The target is the transcriptional regulator KdgR from Halobacteria.

Target sequence: MSDREQSNHVKTARTTFRILEVLKEKNEATVTEMTQEFDLSKSSLHNYLSTLEQDGYIVKEGNTYRVGLKLLDLGGHARHRRRLYEIAKDEVTALAEETGELTNLLVEEHGKGIYLHRAHGADAVKTDSYIGQAVYLHNTGLGNAILAHLPRERVNEILDRHGMPASTENTITERSELFETLDKVAEDGYALDDETRVKGLRCVAVPIINNNDEVEGAISVSGPKSRFQDERFRETLPEKLQNVANIIELNITYT

Starting minibinder: MSPDEKMIRFLRRNLEFLERVADKRAKEGTLSPKAERLMVELIKLFDKVEKAFANGAPPEEKERLVREIIKLMLRIHYRFREDDKNQ

Computed backbone of the complex, before any changes:
Amino acid sequence: MSDREQSNHVKTARTTFRILEVLKEKNEATVTEMTQEFDLSKSSLHNYLSTLEQDGYIVKEGNTYRVGLKLLDLGGHARHRRRLYEIAKDEVTALAEETGELTNLLVEEHGKGIYLHRAHGADAVKTDSYIGQAVYLHNTGLGNAILAHLPRERVNEILDRHGMPASTENTITERSELFETLDKVAEDGYALDDETRVKGLRCVAVPIINNNDEVEGAISVSGPKSRFQDERFRETLPEKLQNVANIIELNITYT
Amino acid sequence: MSPDEKMIRFLRRNLEFLERVADKRAKEGTLSPKAERLMVELIKLFDKVEKAFANGAPPEEKERLVREIIKLMLRIHYRFREDDKNQ
């Protein structure tokens, strides 16, 4: 590995963004707590934190820091640039109202899934997931629906970059098994998630595919295993999702 | 695959989905007369679109037909949704 490859990144920029990630992970932190996560002097770290606060990216309250709402401005702008979000959000919300369940819209970016929209029906489960969260693609129905419509070379690249960590005993962690699943998803036109990310949770997902055969993202319905059984899980919900996906696909093409 | 071939494949996939839904509703006795008439219109319009593409119609005519058939497909999706509310 050449020094030129390593010197093509800016360490201060990486440190700045890592500080934001660590503050998110800790919810809030003092300078002392932050020094435990970095190979920096306390005074150097304080200078990073002061700069971020002065520029409005973090908030100081007493002796603790947390990520600031200015990051939502950047994230909201990024999301609104995605025409899929603008076209799909109301349909995803309507599906949640119709089913009573949790619905999601996911896109792929840099080999991770990004939740662009989530909606909760009357009986929707509570999960730790949130809008803007980056998630693995191999371990969810949403991710599998997307991966099934990417070139295999691209899927391998994603797996090389991010790995295939297990989340449950049902998580697929071997490439050959994943590709078998993706082939079936491509054939069926939907993906079933039988507790592969969260125990007790099932999901049905379908891809959104444009008129150039390119996957734009995926939508899903999630709920407890007790309500996601038999025909509802394997036929009714997939058909409802395929209907909504077709509406979204037609609107993408129409506009 | 050419852009024209991709467009016809896209439209056929959506037609086949709507046909499956309509057939299921007809067997269950839940296909409304309005939805049935719209499906008949869709099948006729798709044939017209296929012929226009196969015969090398001008690009502006193909675009107009694509917009027309997509609009009809959306009307049928929303008709099914309305019919479900009334059931």

All structures and outcomes here are computed, so every statement about binding is a prediction, not a measurement.

## Design 1

Q: What does p.Arg81Lys, in the binder's third helix, do?

A: Computed binding goes up, and this becomes the running best. Arg81 forms a salt bridge with the target's Glu91, whereas Lys81 pairs with the target's Glu98, and binder Tyr78 gains packing against Glu91. Lysine keeps the positive charge with a smaller tip, which may fit better between these acidic residues.

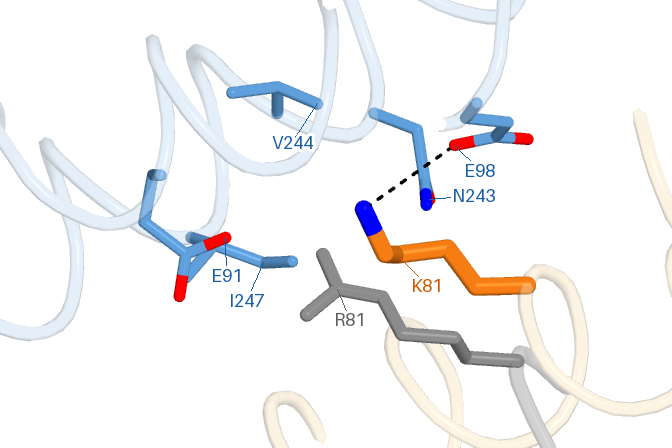
p.Arg81Lys near target Glu91 and Glu98, with the old side chain gray, the new one orange and target residues blue. The close-ups each come from a single predicted structure, whose polar contacts are dashed; a bond that most other predictions lack is treated as absent in the text.

## Design 2

Q: How do p.Val21Leu and p.Lys24Glu, in the first helix, fare together?

A: Computed binding goes down sharply. Leu21 only grazes the target's Glu239, which Val21 packs against, and Glu24 replaces a salt bridge to that glutamate with a like charge. Repulsion is a plausible cause, though the replacements are not tested separately.

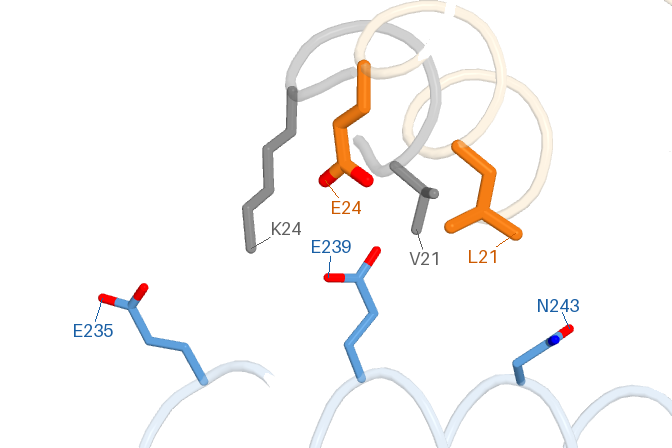
p.Val21Leu and p.Lys24Glu with target Glu235, Glu239 and Asn243.

## Design 3

Q: What follows from p.Met73Tyr in the third helix?

A: There is a large drop in computed binding. Both side chains pack on the target's Leu250, so the local contact does not explain it. Elsewhere, binder His77 loses a backbone hydrogen bond to target Asn243, and Val21 and Tyr78 lose packing. A rigid ring may fit less easily than flexible methionine.

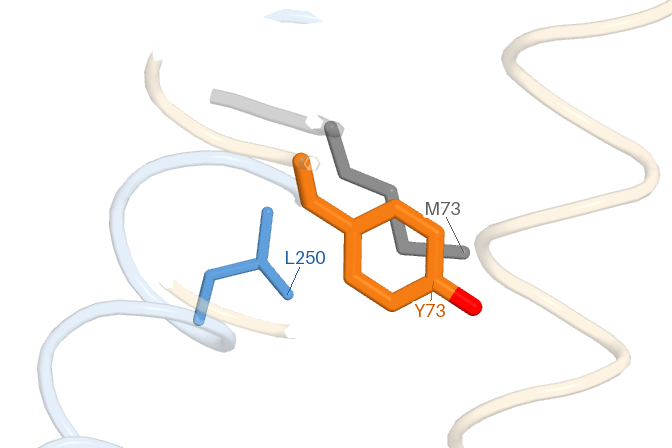
p.Met73Tyr beside target Leu250.

## Design 4

Q: What if p.Met7Ser in the first helix joins p.Tyr78Lys in the third?

A: Computed binding goes down a long way. Met7 packs on the target's Thr253, while the short Ser7 just brushes target Asn211. Tyr78 hydrogen-bonds to target Glu91 and packs on it and Ile247, but Lys78 finds no stable partner. Either loss could contribute.

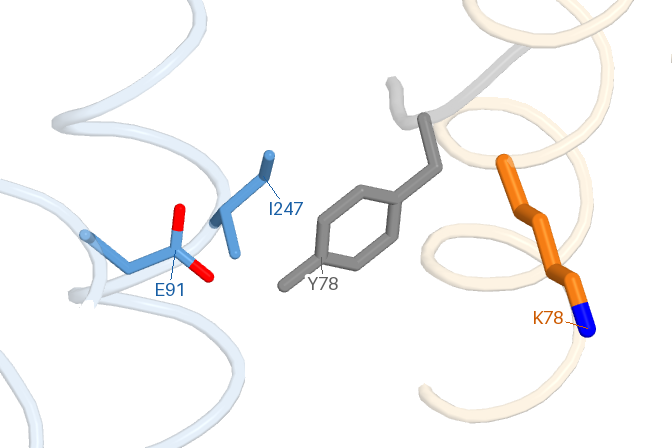
p.Tyr78Lys with target Glu91 and Ile247.

## Design 5

Q: How does the binder respond to p.Phe10Tyr, in the first helix, with p.Tyr78Glu?

A: Its computed binding goes down. Phe10 packs on the target's Asn210, Asn211, Glu249, Leu250 and Thr253. Tyr10 hydrogen-bonds to Thr253 and the Glu249 backbone but gives up Leu250. Glu78 loses the tyrosine's contacts and brings negative charge to an acidic area. The new hydrogen bonds do not make up for the pair's combined cost.

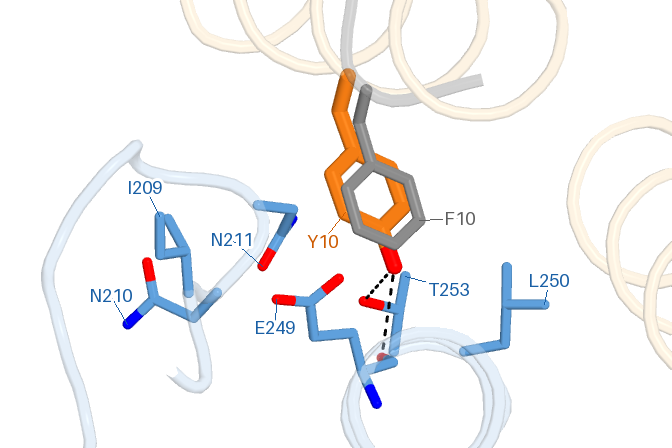
p.Phe10Tyr among target Asn210, Asn211, Glu249, Leu250 and Thr253.

## Design 6

Q: What is the effect of p.Phe17Thr in the first helix?

A: Computed binding falls steeply. Phe17 lies against the target's Gln242 and Asn243. Thr17 keeps Asn243 and gains packing and a hydrogen bond with target Asn246, but no longer reaches Gln242. Even on this polar surface, a broad ring seems worth more than a small hydrogen-bonding group.

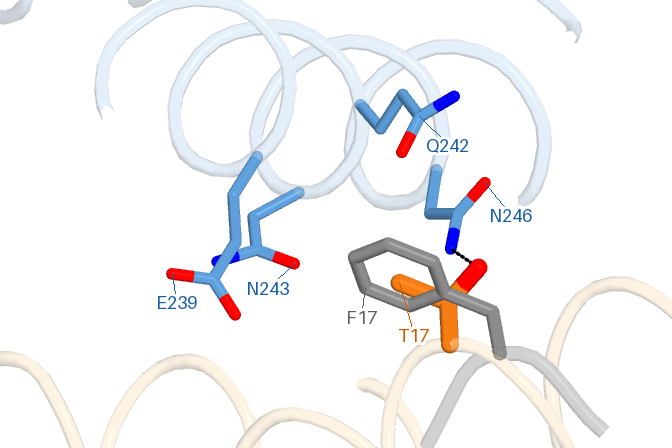
p.Phe17Thr with target Gln242, Asn243 and Asn246.

## Design 7

Q: What happens with p.Leu74Ile in the third helix?

A: Computed binding goes down. Leu74 packs on the target's Ile247, Leu250 and Asn251, while Ile74 retains only Leu250. The two are equally large and similarly hydrophobic, so shape probably matters: isoleucine branches nearer the backbone and covers this patch less well.

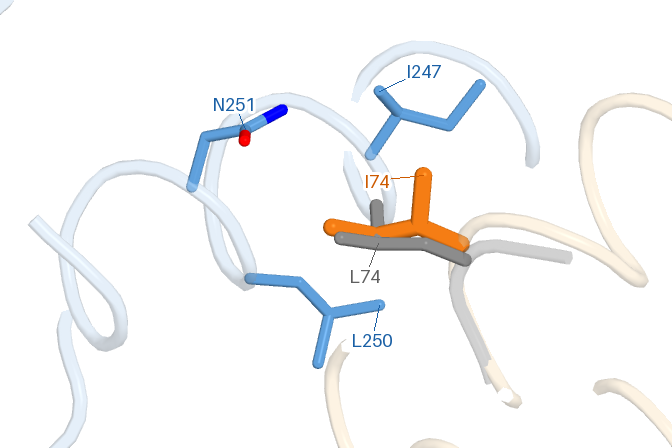
p.Leu74Ile facing target Ile247, Leu250 and Asn251.

## Design 8

Q: Where do p.Lys6Ser in the first helix and p.His77Ile in the third lead?

A: To much lower computed binding. Ser6 packs on the target's loop residue Asn212, which Lys6 only skims. His77 hydrogen-bonds to target Asn243 and packs on Asn243, Asn246 and Ile247, whereas Ile77 keeps just Ile247. Losing the asparagine contacts is the likelier cost, though neither replacement is isolated.

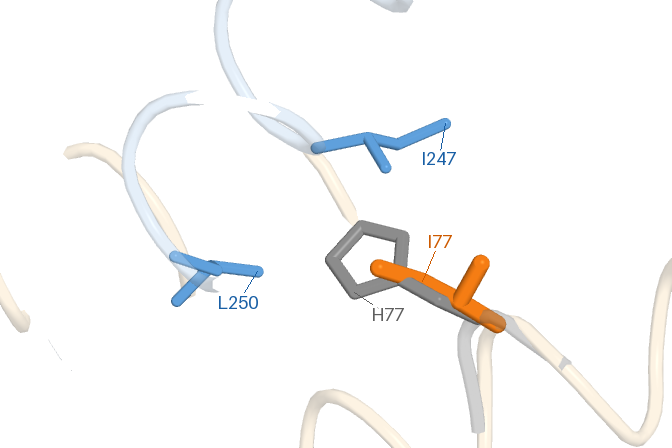
p.His77Ile with target Ile247 and Leu250, the old binder laid onto the new pose.

## Design 9

Q: What does p.Phe10Ser do by itself?

A: It sends computed binding far down. The phenyl ring spans the target's loop at Asn210 and Asn211 and its helix at Glu249, Leu250 and Thr253. Ser10 reaches only Asn211, and binder His77 also loses its hydrogen bonds to target Asn243. Serine appears too small to bridge loop and helix.

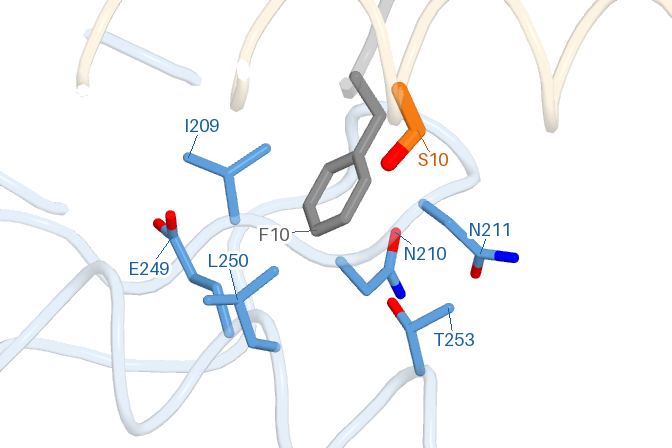
p.Phe10Ser with target Asn210, Asn211, Glu249, Leu250 and Thr253.

## Design 10

Q: How do p.Arg67Ser and p.His77Phe, both in the third helix, turn out?

A: Computed binding goes down markedly. Ser67 still packs on the target's Tyr254, as Arg67 does. Phe77 keeps the histidine's packing and adds target Leu250, but its ring cannot make the hydrogen bonds to Asn243. That lost polarity may matter, as may the shorter side chain at 67.

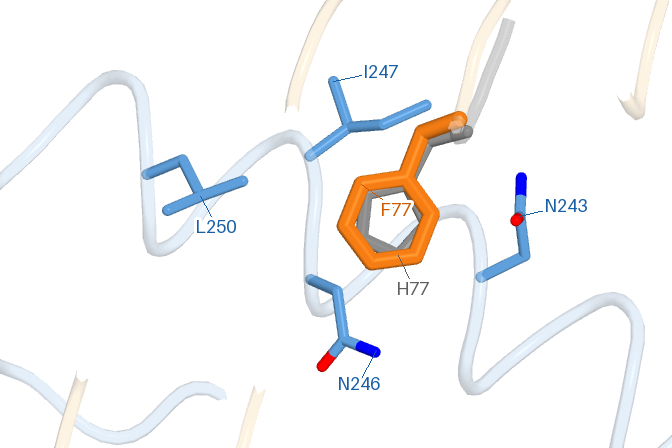
p.His77Phe against target Asn243, Asn246, Ile247 and Leu250.

## Design 11

Q: What comes of pairing p.Asn14Leu with p.Lys24Glu in the first helix?

A: Computed binding drops heavily, and the binder cannot be placed reliably, so its new contacts are unknown. In the running best, Asn14 packs on the target's Asn246 and Leu250, and Lys24 pairs with target Glu239. The charge reversal shared with design 2 is a suspect, but leucine may also contribute.

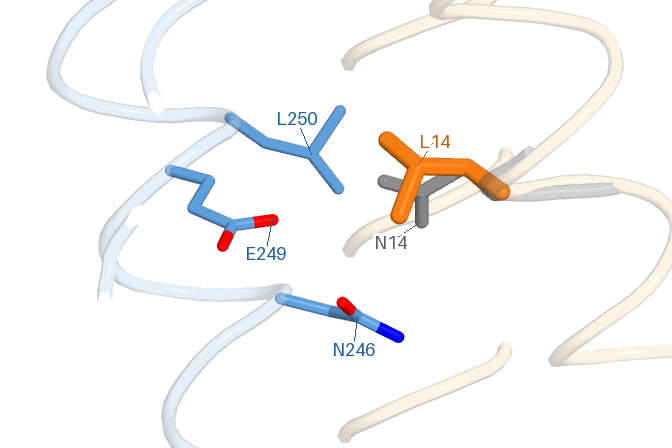
p.Asn14Leu near target Asn246, Glu249 and Leu250, the variant laid onto the earlier design's pose.

## Design 12

Q: What about p.Arg9Leu in the first helix together with p.Leu74Val?

A: Computed binding goes down substantially. Uncharged Leu9 loses the arginine's salt bridge to the target's Asp213. Val74, like isoleucine, holds target Leu250 but misses Ile247 and Asn251. Binder Arg13 also loses its bridge to target Glu249, so both charge pairing and packing are probably involved.

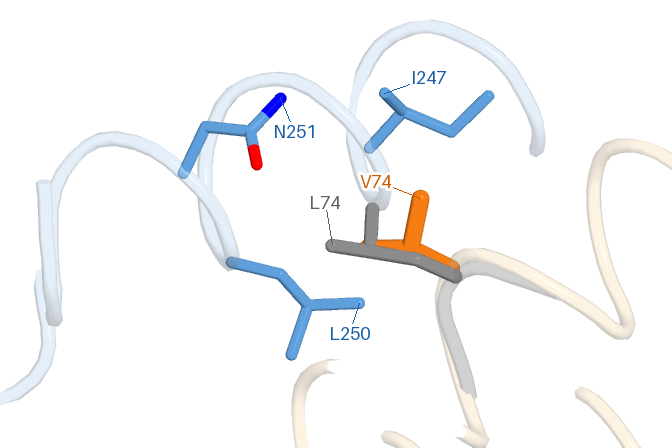
p.Leu74Val with target Ile247, Leu250 and Asn251.

## Design 13

Q: How does p.Leu74Pro compare with the running best?

A: Computed binding is far lower. Pro74 touches the target's Leu250 but not Ile247 or Asn251. Isoleucine loses the same contacts at a smaller cost, so proline's tendency to disrupt helices may account for the difference.

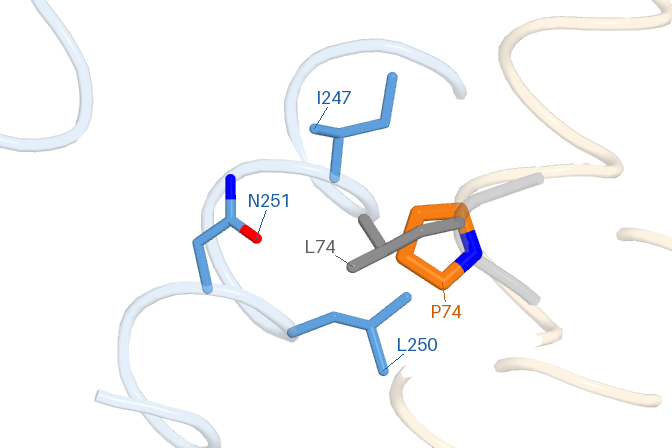
p.Leu74Pro with target Ile247, Leu250 and Asn251.

## Design 14

Q: What do p.Met7Val and p.Asn14Thr do to the design?

A: They take computed binding sharply down. Val7 loses methionine's contact with the target's Thr253, and Thr14 keeps target Leu250 but not Asn246. Between them, binder Phe10 loses its packing on target Asn210, Asn211 and Thr253. These short, branched side chains may alter how the first helix sits.

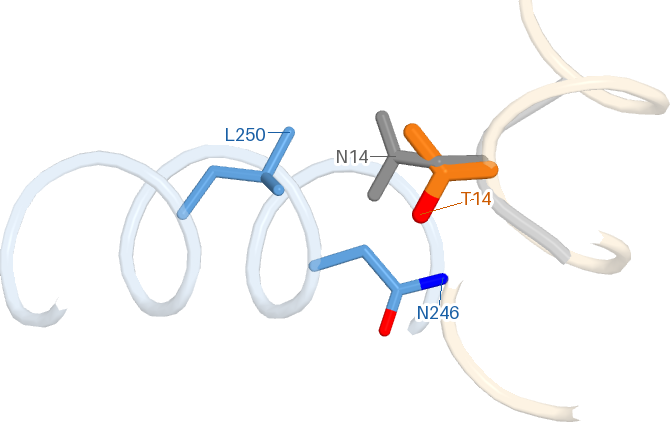
p.Asn14Thr with target Asn246 and Leu250, the old binder laid onto the new pose.

## Design 15

Q: What results from p.Phe10Asn with p.Ile70Tyr in the third helix?

A: Computed binding goes down. Asn10 hydrogen-bonds to the target's Asn211 but loses the ring's wider packing. Tyr70 keeps isoleucine's contacts with target Leu250, Thr253 and Tyr254 and also hydrogen-bonds to Asn211. The drop is smaller than with Ser10, perhaps because these bonds partly compensate.

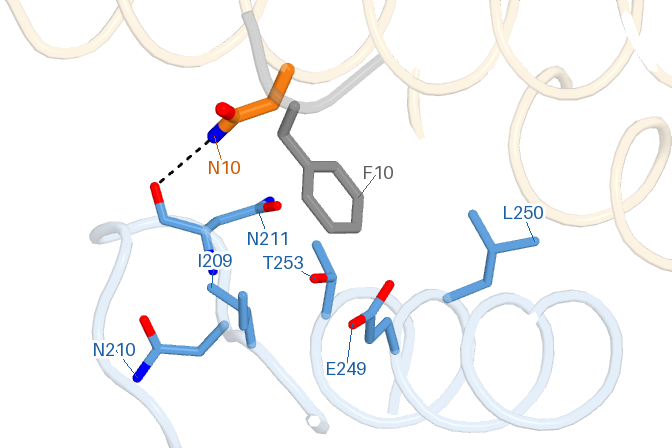
p.Phe10Asn with target Asn210, Asn211, Glu249, Leu250 and Thr253.

## Design 16

Q: What do p.Asn14His and p.Phe17Trp do together in the first helix?

A: Computed binding goes up, making this the running best, with Lys81 carried along. His14 keeps the asparagine's packing on target Asn246 and Leu250 and adds packing and a hydrogen bond with Glu249. Trp17 extends phenylalanine's footprint on target Gln242 and Asn243 to Glu239 and Asn246, and hydrogen-bonds to Asn243.

Nitrogen-bearing rings offer both surface and hydrogen bonding, which likely suits this polar helix, though the credit cannot be divided. Binder Lys81 now bridges to target Glu91, so its choice of glutamate appears flexible.

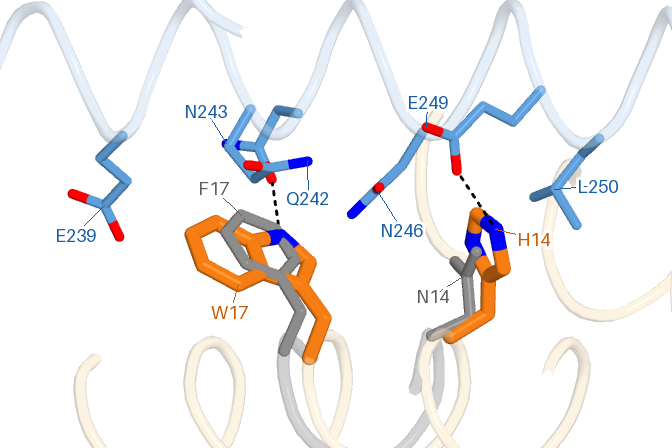
p.Asn14His and p.Phe17Trp along target Glu239, Gln242, Asn243, Asn246, Glu249 and Leu250.

## Design 17

Q: What is the result of p.Arg13Lys in the first helix with p.Tyr78Arg?

A: Computed binding holds about level, and the running best stands. Lys13 preserves the salt bridge to the target's Glu249. Arg78 loses tyrosine's packing on target Ile247, which binder Trp17 picks up while leaving Glu239 and Gln242. Tyr78 thus seems dispensable here, a caution against blaming its loss alone in designs 4 and 5.

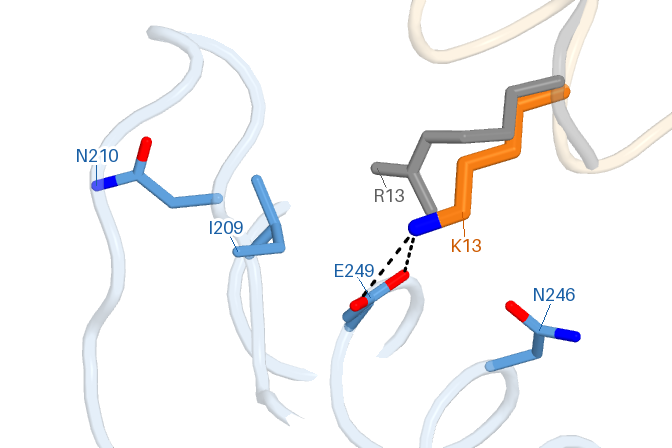
p.Arg13Lys with target Asn210, Asn246 and Glu249.

## The overall best

Q: Which design comes out ahead?

A: Design 16, carrying p.Asn14His, p.Phe17Trp and p.Arg81Lys. Its computed binding is far above the start, and its interface is confidently predicted.

Final sequence: MSPDEKMIRFLRRHLEWLERVADKRAKEGTLSPKAERLMVELIKLFDKVEKAFANGAPPEEKERLVREIIKLMLRIHYRFKEDDKNQ

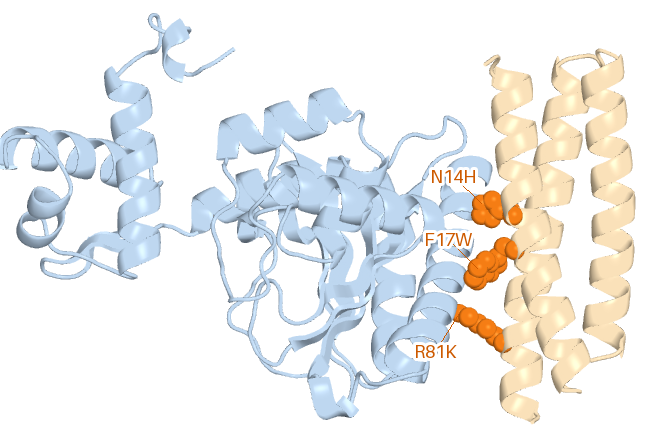
The final complex, with the target pale blue, the binder pale orange and side chains that differ from the start as orange spheres.

## What KdgR wants

Q: What do the predictions favor in a binder?

A: They favor close packing around the target's Leu250. On the binder, that means Phe10 spanning loop and helix, Leu74 reaching target Ile247 and Asn251, and methionine rather than tyrosine at 73. Binder Met7, Arg67 and Ile70 cover target Thr253 and Tyr254, though their separate importance is untested.

Along the target's polar stretch from Glu239 to Glu249, they favor hydrogen-bonding rings, with binder His14 and Trp17 together. Histidine is also the best-supported choice at 77, although the final model shows it only packing on target Ile247.

Positive charges at binder positions 9, 13, 24 and 81 complement the target's Asp213, Glu249, Glu239 and Glu91 or Glu98, with lysine preferred at 81.

The predictions argue against small side chains at binder positions 10 and 17, isoleucine, valine or proline at 74, and, less directly, negative charge at 24. Added hydrogen bonds are favored here when the surrounding packing is kept.